Interviewer: The target is ferredoxin: MADLSLKWKQNMHGKMFVDQSCIACDACVLAAPDNFKMDEDEGHAFVSKQPASAEEEAACKEAMDGCPVEAIGDFGEQEEA

The starting antibody Fv, numbered sequentially along each chain, is: VH: EVQLVQSGPELKKPGASVKVSCKASGYNSTIRAINWVRQAPGQGLEWMGWIIAAPNEPTYADDFKGRFVFSLDTSVSTAYLQISSLKAEDTAVYYCERDYGPSNWGQGTLVTVSS VL: DIQVTQSPSSLSASVGDRVTITCITSTDSNYNLNWYQQKPGKVPKLLISGVRRLKPGVPSRFSGSGSGTDFTLTISSLQPEDVATYYCLQLSKGSATFGQGTKVEIK

The two are predicted to dock like this:
């Protein structure tokens, strides 16, 4: 499960976030290209746009479900426990 | 510019143990994840597992659960592979690998197990 | 158990030929498929991640395609320096599996 305390600062503020366990596999960028980008220099994905339609919400869920290290969460607006 | 430098070749007898090191150096050498990959002589690549620094937990492929232990010392940017109760079929080159940032493979460590 | 099958296991082609290598997975890869090149006596090198994204410095004659369980690495015009063994790797939650490799040689 993604760790909110380890989210990358580059993430657009909102519910979707990428944490520091990301291994730069590109799966999320291909699943949800409107919502995720790869930082090539630092070697991790980040949320470039929060989902703004039902289609984007489904793509972001596919990206989250397909992450091999579970680095993507959808609770980015919660306070850390 | 990032390099993964592995410890040198090892010659061991069956039943012994070995510890292979994999040190990251150079610009942006922070370890977030390391894969371990085995290649027996004349054979293909075999994924052994990975270790992820946060939450600092190893994951092992099914065939590597037991005698194989991954560890990570982030203070010296070094990952370790320990193999106990060595068998002849453990003879292989062992690679550490980092797929994030500039992709990088260690040079490999030949472990030879013979009586 | 995740199974990854490459075909062919070896091939021989002429310089300039189009070469295709296939990778069939037992489960949907969900975009988690990489291609690696290992030249004789060298360490492996990542060519393609995410099914189709060419890594920096990889010649444009290499391309990746496919979806679901069927994936292809294509070399549009084989060059002498492309002699190598090629591997696909499927990543999934908590695991990864290499195909058995495809050895490419020049006639």
């Amino acid at each position: 499960m993604a760790d909110l305390s380890l989210k990358w600062k580059q993430n657009m503020h909102g519910k979707m976030f990428v944490d520091q366990s990301c291994i730069a596999c590109d799966a999320c960028v291909l699943a949800a290209p409107d919502n995720f980008k790869m930082d090539e220099d630092e070697g991790h994905a980040f949320v470039s746009k929060q989902p703004a339609s039902a289609e984007e919400e489904a793509a972001c869920k596919e990206a989250m479900d397909g992450c091999p290290v579970e680095a993507i969460g959808d609770f980015g607006e919660q306070e850390e426990a | 510019e990032v390099q993964l430098v592995q410890s040198g070749p090892e010659l061991k007898k069956p039943g012994a143990s070995v510890k292979v090191s994999c040190k990251a150096s150079g610009y942006n050498s922070t370890i977030r994840a390391i894969n371990w990959v085995r290649q027996a002589p004349g054979q293909g690549l075999e994924w052994m597992g990975w270790i992820i620094a946060a939450p600092n937990e190893p994951t092992y492929a099914d065939d590597f659960k037991g005698r194989f232990v991954f560890s990570l010392d982030t203070s010296v940017s070094t990952a370790y592979l320990q193999i106990s109760s060595l068998k002849a079929e453990d003879t292989a080159v062992y690679y550490c690998e980092r797929d994030y940032g500039p992709s990088n493979w260690g040079q490999g460590t030949l472990v030879t197990v013979s009586s | 158990d995740i199974q990854v099958t490459q075909s062919p296991s070896s091939l021989s082609a002429s310089v300039g030929d189009r070469v295709t290598i296939t990778c069939i997975t037992s489960t949907d890869s969900n975009y988690n498929l990489n291609w690696y090149q290992q030249k004789p006596g060298k360490v492996p090198k990542l060519l393609i991640s995410g099914v189709r994204r060419l890594k920096p410095g990889v010649p444009s004659r290499f391309s990746g395609s496919g979806s679901g369980t069927d994936f292809t690495l294509t070399i549009s015009s084989l060059q002498p320096e492309d002699v190598a063994t090629y591997y696909c790797l499927q990543l999934s939650k908590g695991s990864a599996t290499f195909g058995q490799g495809t050895k490419v040689e020049i006639k």

Designer: All structures and binding changes here are computed predictions, not laboratory measurements.

Interviewer: Is VL Tyr31→Phe an improvement or a regression in predicted binding?

Designer: Neither; it performs on par, so the starting design remains our template, the best so far. Either ring at this CDR-L1 position rests against target Ala27, Leu30 and Ala31. That helical patch is nonpolar, which suggests the tyrosine hydroxyl adds little.

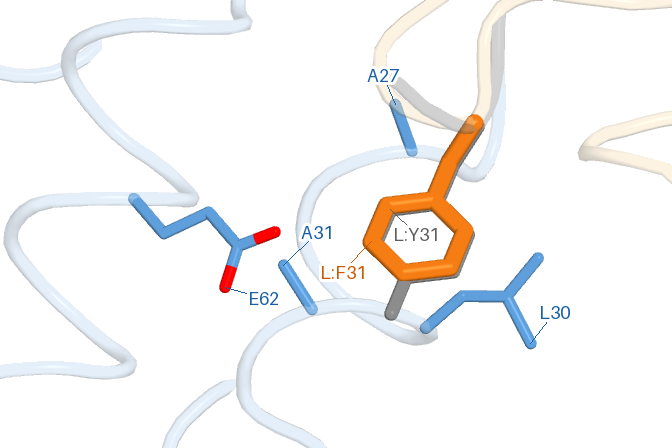
VL Tyr31→Phe near target Ala27, Leu30 and Ala31, with the old side chain gray, the new one orange and target residues blue. Throughout, dashed lines are the polar contacts of just the one model drawn; only those that persist from model to model count as bonds in the text.

Interviewer: Does the VL Asn30→Tyr candidate hold the target more tightly?

Designer: Seemingly not; its predicted grip stays similar. In CDR-L1, asparagine only grazes target Ala27, Glu62, Asp65 and Gly66. Tyrosine settles against Gly66 without evident benefit, and the template keeps asparagine.

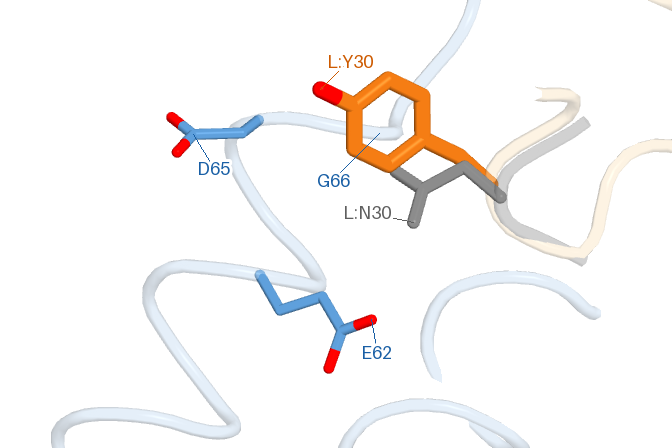
VL Asn30→Tyr beside target Glu62, Asp65 and Gly66.

Interviewer: Does VH Ile52→Thr make this a weaker binder?

Designer: Yes, far weaker in the prediction. Isoleucine in CDR-H2 lies against target Ser21 and Val69. With threonine there is no reliable bound arrangement to inspect, so I can only infer that a smaller, polar side chain suits this spot poorly. Isoleucine stays.

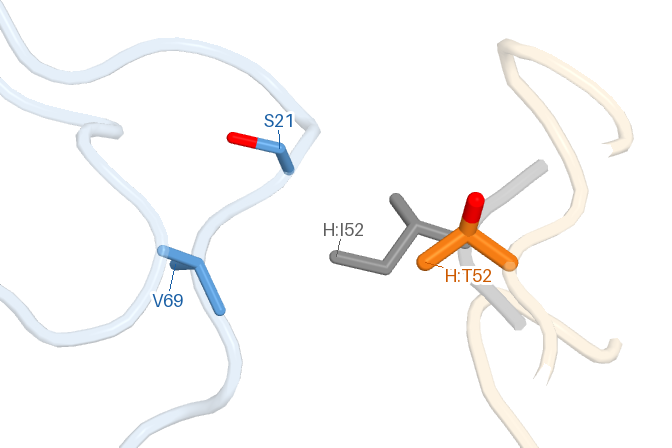
VH Ile52→Thr with target Ser21 and Val69.

Interviewer: Is VH Asp99→Leu with VL Arg53→Leu an improvement or a regression?

Designer: A predicted improvement, and it becomes the template. In CDR-H3, VH Asp99 hardly reaches target Ile23 and Ala24, whereas leucine packs against Ile23. In CDR-L2, VL Leu53 gives up arginine's salt bridges to target Asp26 and Glu40, but still leans on Asp26 and adds target Leu30. Better nonpolar contact may explain the gain, though neither substitution can be credited alone.

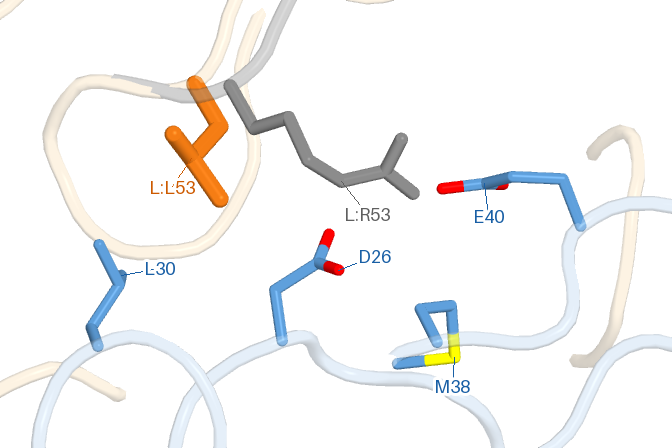
VL Arg53→Leu among target Asp26, Leu30, Met38 and Glu40.

Interviewer: Does VL Ser49→Val tighten the hold?

Designer: Seemingly not; the modelled grip loosens, so serine stays. This framework serine hydrogen-bonds to target Asp26. Valine has no hydroxyl to offer the carboxylate and merely brushes target Cys25 and Asp26, making the lost bond the likely cause.

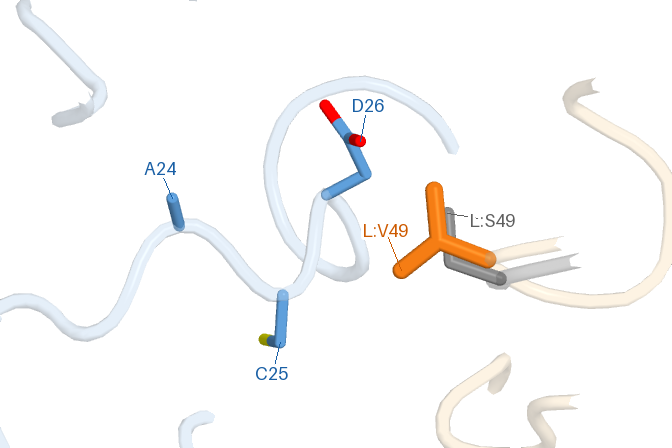
VL Ser49→Val next to target Ala24, Cys25 and Asp26.

Interviewer: Do VH Ile52→Val and VL Lys93→Phe together weaken binding?

Designer: Yes, binding is predicted to weaken, and neither is kept. The shorter VH Val52 loses isoleucine's packing against target Ser21 and Val69, only skimming Ser21 and Ile23. In CDR-L3, VL Phe93 still meets target Glu70 but loses lysine's hydrogen bond to the backbone of target Asp65. Either loss could matter.

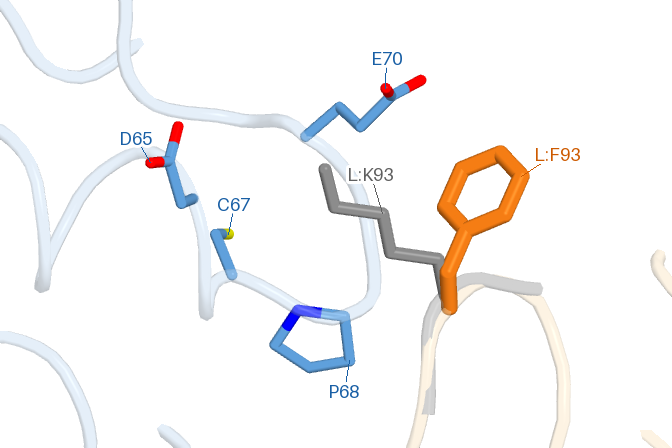
VL Lys93→Phe near target Asp65, Pro68 and Glu70.

Interviewer: How does VL Tyr31→Arg with VL Lys93→Gln compare with the template?

Designer: It is a regression in computed binding, so the template stands. VL Arg31 gains a salt bridge to target Glu62 and retains target Leu30 and Ala31, but lets go of Ala27. VL Gln93 preserves the bond to target Asp65 and lies against Pro68 and Glu70. Perhaps the salt bridge cannot replace a ring on the helix, though removing lysine's charge near acidic residues could also cost something.

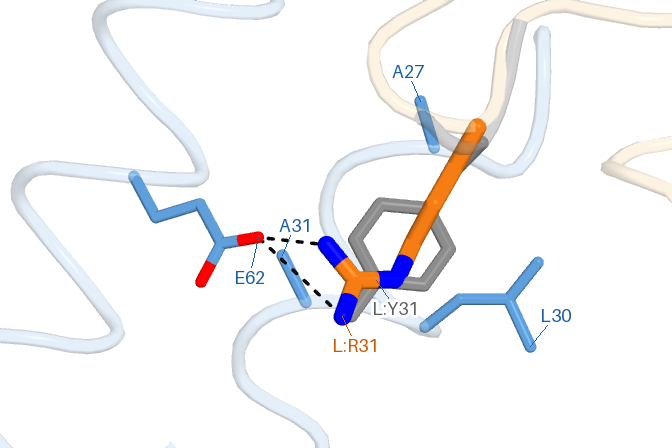
VL Tyr31→Arg with target Ala27, Leu30, Ala31 and Glu62.

Interviewer: Does the VH Pro55→Lys candidate hold on more tightly?

Designer: Seemingly yes, by prediction, and it is the new template. Proline at this CDR-H2 position has no lasting target contact. Lysine forms a salt bridge with target Asp19, hydrogen-bonds to the backbones of Met1 and Glu70, and both bonds to and rests on Ser21. Its reach and positive charge plausibly suit this acidic surface.

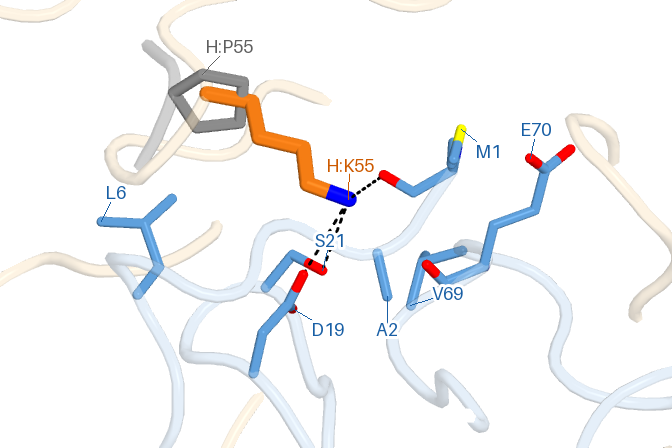
VH Pro55→Lys amid target Met1, Asp19, Ser21 and Glu70.

Interviewer: Does VL Asn32→Leu make the binder weaker?

Designer: No, predicted binding is essentially unchanged. Asparagine in CDR-L1 hydrogen-bonds to the backbone of target Gly66 and touches Pro68. Leucine trades that bond for packing against target Cys25 and Ala27 while keeping Pro68, although VL Leu91 loses its own packing there. The exchange appears to balance, and the template keeps asparagine.

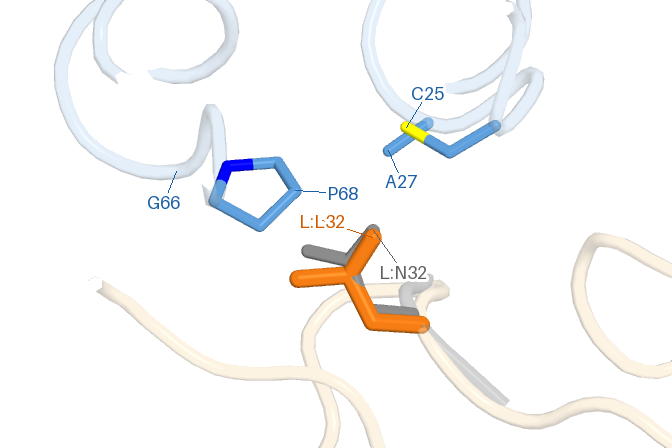
VL Asn32→Leu beside target Cys25, Ala27, Gly66 and Pro68.

Interviewer: Is VL Asn30→Glu with VL Leu53→Trp a step forward or back?

Designer: A step back in predicted binding, so both are dropped. In this template VL Asn30 rests on target Gly66, while glutamate just grazes the like-charged Glu62. VL Trp53 keeps target Leu30 but loses Asp26. Charge repulsion, an oversized ring or both may be responsible.

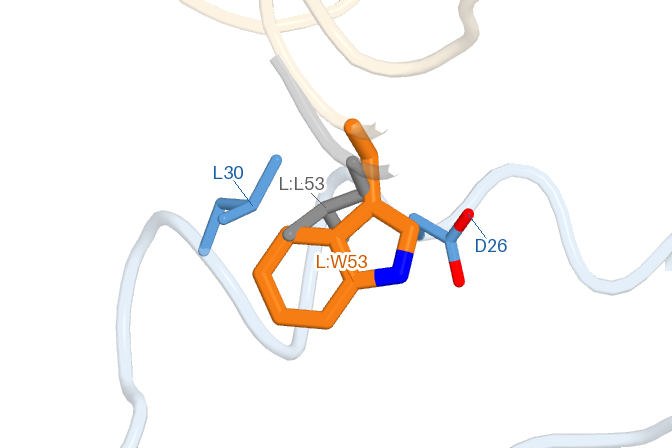
VL Leu53→Trp with target Asp26 and Leu30.

Interviewer: Does VL Ser92→Ala give a firmer grip?

Designer: Apparently not; the computed grip stays similar. Serine and alanine alike scarcely reach target Pro68 from CDR-L3, so the hydroxyl seems to matter little. The template is unchanged.

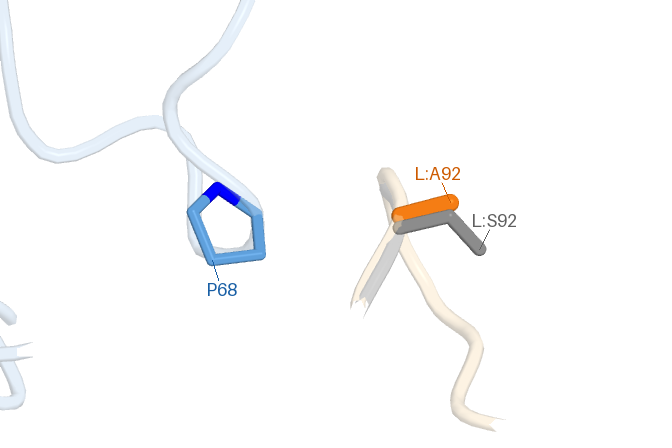
VL Ser92→Ala near target Pro68.

Interviewer: Does combining VH Lys55→Val, VH Tyr100→Leu, VL Asn32→Val and VL Ser92→Asp weaken binding?

Designer: Yes, greatly, according to the prediction, and none is carried forward. VH Val55 loses lysine's salt bridge and hydrogen bonds, leaving a faint touch on target Ser21. In CDR-H3, VH Leu100 meets target Gly43 where tyrosine met Ile23. VL Val32 lies against target Ala27 and Pro68 without the Gly66 bond, and VL Asp92 remains marginal to Pro68. New packing of VH Ile52 on target Ile23 and VL Ser49 on target Asp26 does not compensate. Lost polar bonds and added negative charge are plausible causes, but their effects cannot be separated.

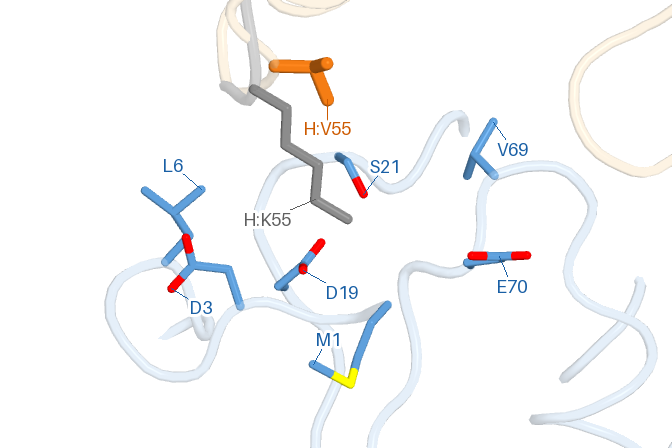
VH Lys55→Val among target Met1, Asp19, Ser21 and Glu70.

Interviewer: Is VH Ile52→Leu with VL Asn30→Thr an improvement or a regression?

Designer: Neither; predicted binding is on par, and the template stays. VH Leu52 keeps target Val69 but not Ser21, while VL Thr30 leaves target Gly66 and only skims Glu62. VH Lys55 also loses its hydrogen bond to target Ser21, and VL Asn32 its packing on target Pro68. The contacts do not explain why these losses are tolerated.

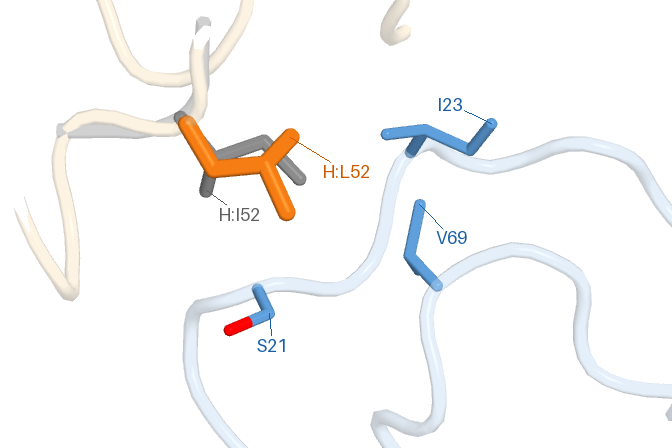
VH Ile52→Leu next to target Ser21, Ile23 and Val69.

Interviewer: Does a candidate with VH Tyr100→Asn, VL Asn30→Lys, VL Tyr31→Phe and VL Asn32→Leu hold on more tightly?

Designer: Seemingly yes; the modelled grip strengthens, and all four enter the template. VL Phe31 keeps the patch of target Ala27, Leu30 and Ala31, while VL Leu32 gives up the Gly66 bond and covers target Cys25, Ala27 and Pro68. VH Asn100 leaves target Ile23 and just brushes Glu42 and Gly43. VL Lys30 leaves target Gly66 and hardly reaches Ala27.

Contacts shift elsewhere too. VL Lys55 gains a salt bridge to target Glu40, and VH Ile52 picks up target Ile23. VH Lys55 bonds to the backbone of target Val69 but loses its links to Met1 and Asp19, and VH Arg32 loses its bond to target Gly43. Since VL Phe31 and VL Leu32 are each neutral alone, the gain may come from the other substitutions or from the combination.

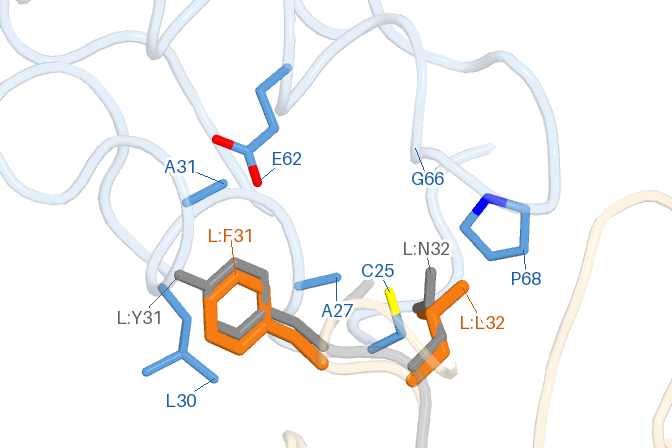
VL Tyr31→Phe and VL Asn32→Leu with target Cys25, Ala27, Leu30, Ala31, Gly66 and Pro68.

Interviewer: Does VL Ser29→Thr weaken the binder?

Designer: No, expected binding is about the same. Neither side chain makes lasting contact with the target from this CDR-L1 position, and serine is retained.

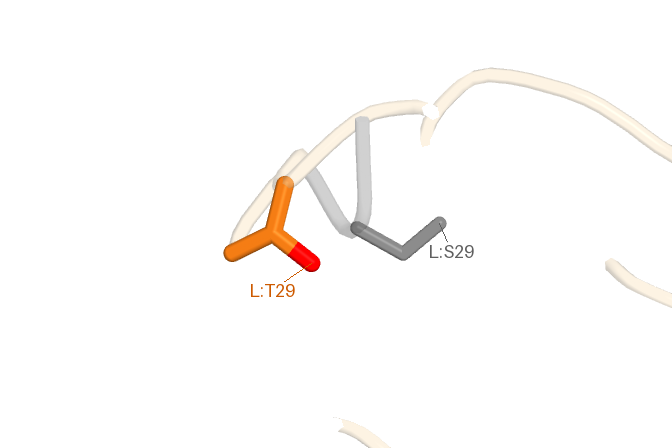
VL Ser29→Thr, with no target residue close enough to draw.

Interviewer: Is VL Arg52→Ile a gain or a loss?

Designer: Neither; it is predicted to match the template, which keeps arginine. Isoleucine in CDR-L2 turns a glancing contact with target Leu30 into real packing. That may add little because VL Phe31 and VL Leu53 already cover this residue.

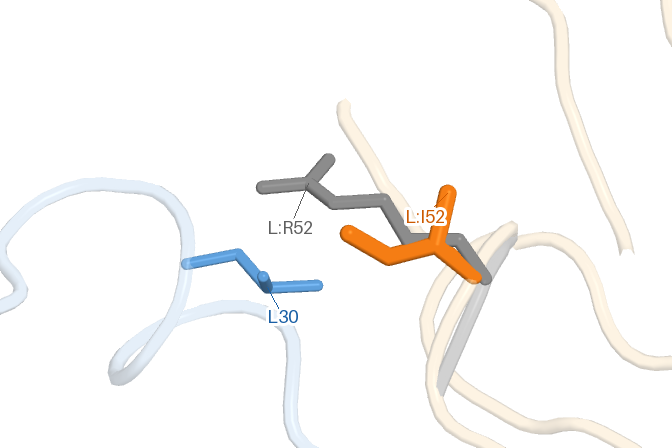
VL Arg52→Ile beside target Leu30.

Interviewer: Do VH Ala54→Leu, VH Lys55→Arg, VL Gly50→Arg and VL Lys55→Tyr tighten the hold?

Designer: Seemingly not; the predicted grip loosens sharply, and the template stands. Beforehand, VH Ala54 and VH Lys55 rest on target Ser21, with the lysine also bonding to Val69. VL Gly50 sits at the edge of target Cys25, Asp26 and Leu30, and VL Lys55 forms salt bridges with Asp26 and Glu40. The candidate cannot be placed reliably on the target, so crowding at the small residues and loss of those salt bridges are only possible explanations.

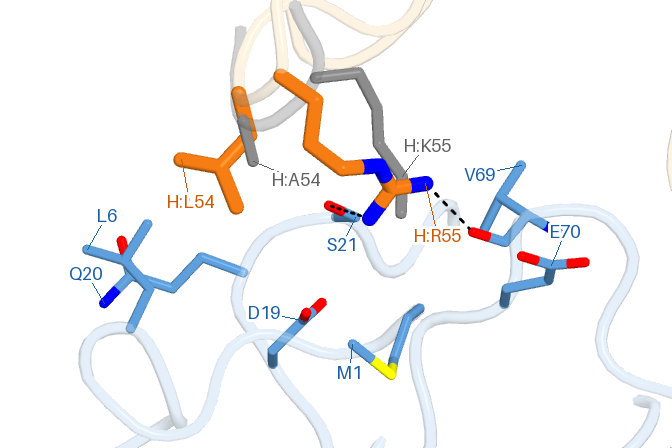
VH Lys55→Arg and VH Ala54→Leu near target Asp19, Gln20, Ser21 and Val69.

Interviewer: Do VH Arg32→Leu, VL Gly50→Ser, VL Leu53→Ala and VL Leu91→Phe make a weaker binder?

Designer: Yes, a far weaker one by prediction, and none is kept. In CDR-H1, VH Leu32 still touches target Trp8 but loses arginine's hydrogen bond to the Glu42 backbone. VL Ala53 retains target Asp26 but loses Leu30. VL Ser50 gains packing on both and a bond to the backbone of target Ala27. VL Phe91 grazes target Ile23 instead of Cys25, and the unchanged VL Leu32 comes away from target Cys25 and Ala27. The losses apparently outweigh serine's gains, though no single substitution can be blamed.

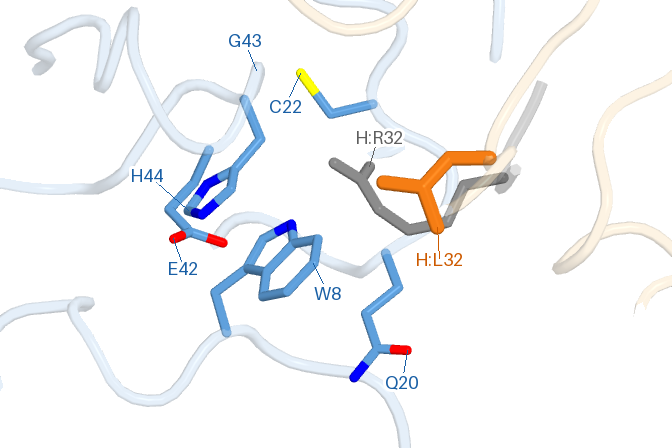
VH Arg32→Leu with target Trp8, Cys22, Glu42 and Gly43.

Interviewer: Which design is best overall?

Designer: The current template, which carries VH Pro55→Lys, Asp99→Leu and Tyr100→Asn, with VL Asn30→Lys, Tyr31→Phe, Asn32→Leu and Arg53→Leu. It is predicted to bind far better than the start, with moderate confidence in the modelled interface. Its sequence is: VH: EVQLVQSGPELKKPGASVKVSCKASGYNSTIRAINWVRQAPGQGLEWMGWIIAAKNEPTYADDFKGRFVFSLDTSVSTAYLQISSLKAEDTAVYYCERLNGPSNWGQGTLVTVSS VL: DIQVTQSPSSLSASVGDRVTITCITSTDSKFLLNWYQQKPGKVPKLLISGVRLLKPGVPSRFSGSGSGTDFTLTISSLQPEDVATYYCLQLSKGSATFGQGTKVEIK

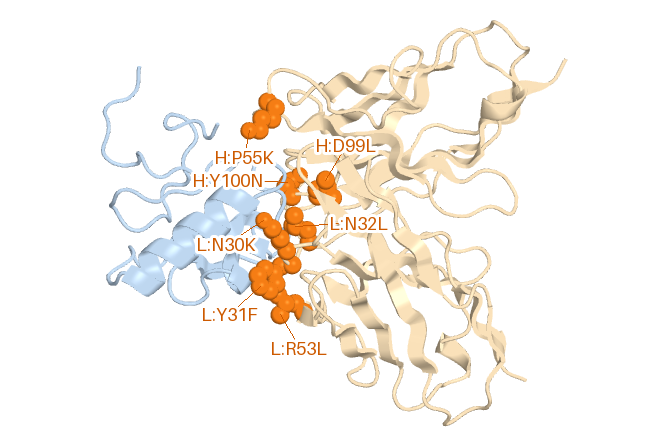
The whole final complex, with the target pale blue, the binder pale orange and side chains that differ from the start as orange spheres.

Interviewer: What does this target want from a binder?

Designer: The predictions favor nonpolar packing bordered by polar bonds. Around the target's Ala27, Leu30 and Ala31, that means an aromatic ring at VL 31 and leucine at VL 53. Beside target Pro68, VL 32 accepts leucine or asparagine. On the target loops bearing Ser21, Ile23 and Val69, the packing comes from VH Trp50, Ile52, Ala54 and Leu99, and VH 52 appears to need a hydrophobic side chain the size of isoleucine or leucine.

For polar contacts, the clearest evidence supports lysine at VH 55 and serine at VL 49, the latter facing target Asp26. The favored design also keeps VL Lys55 against target Asp26 and Glu40, with VH Arg32 and VL Lys93 bonding to the target backbone at Glu42 and Asp65, respectively.

The predictions argue against threonine at VH 52 and valine at VL 49. Less certainly, because those substitutions come in groups, they discourage stripping out these basic side chains, adding acidic ones, or making VL 53 much bulkier or smaller. An extra contact or salt bridge is no guarantee of better predicted binding, so weigh each against what it displaces.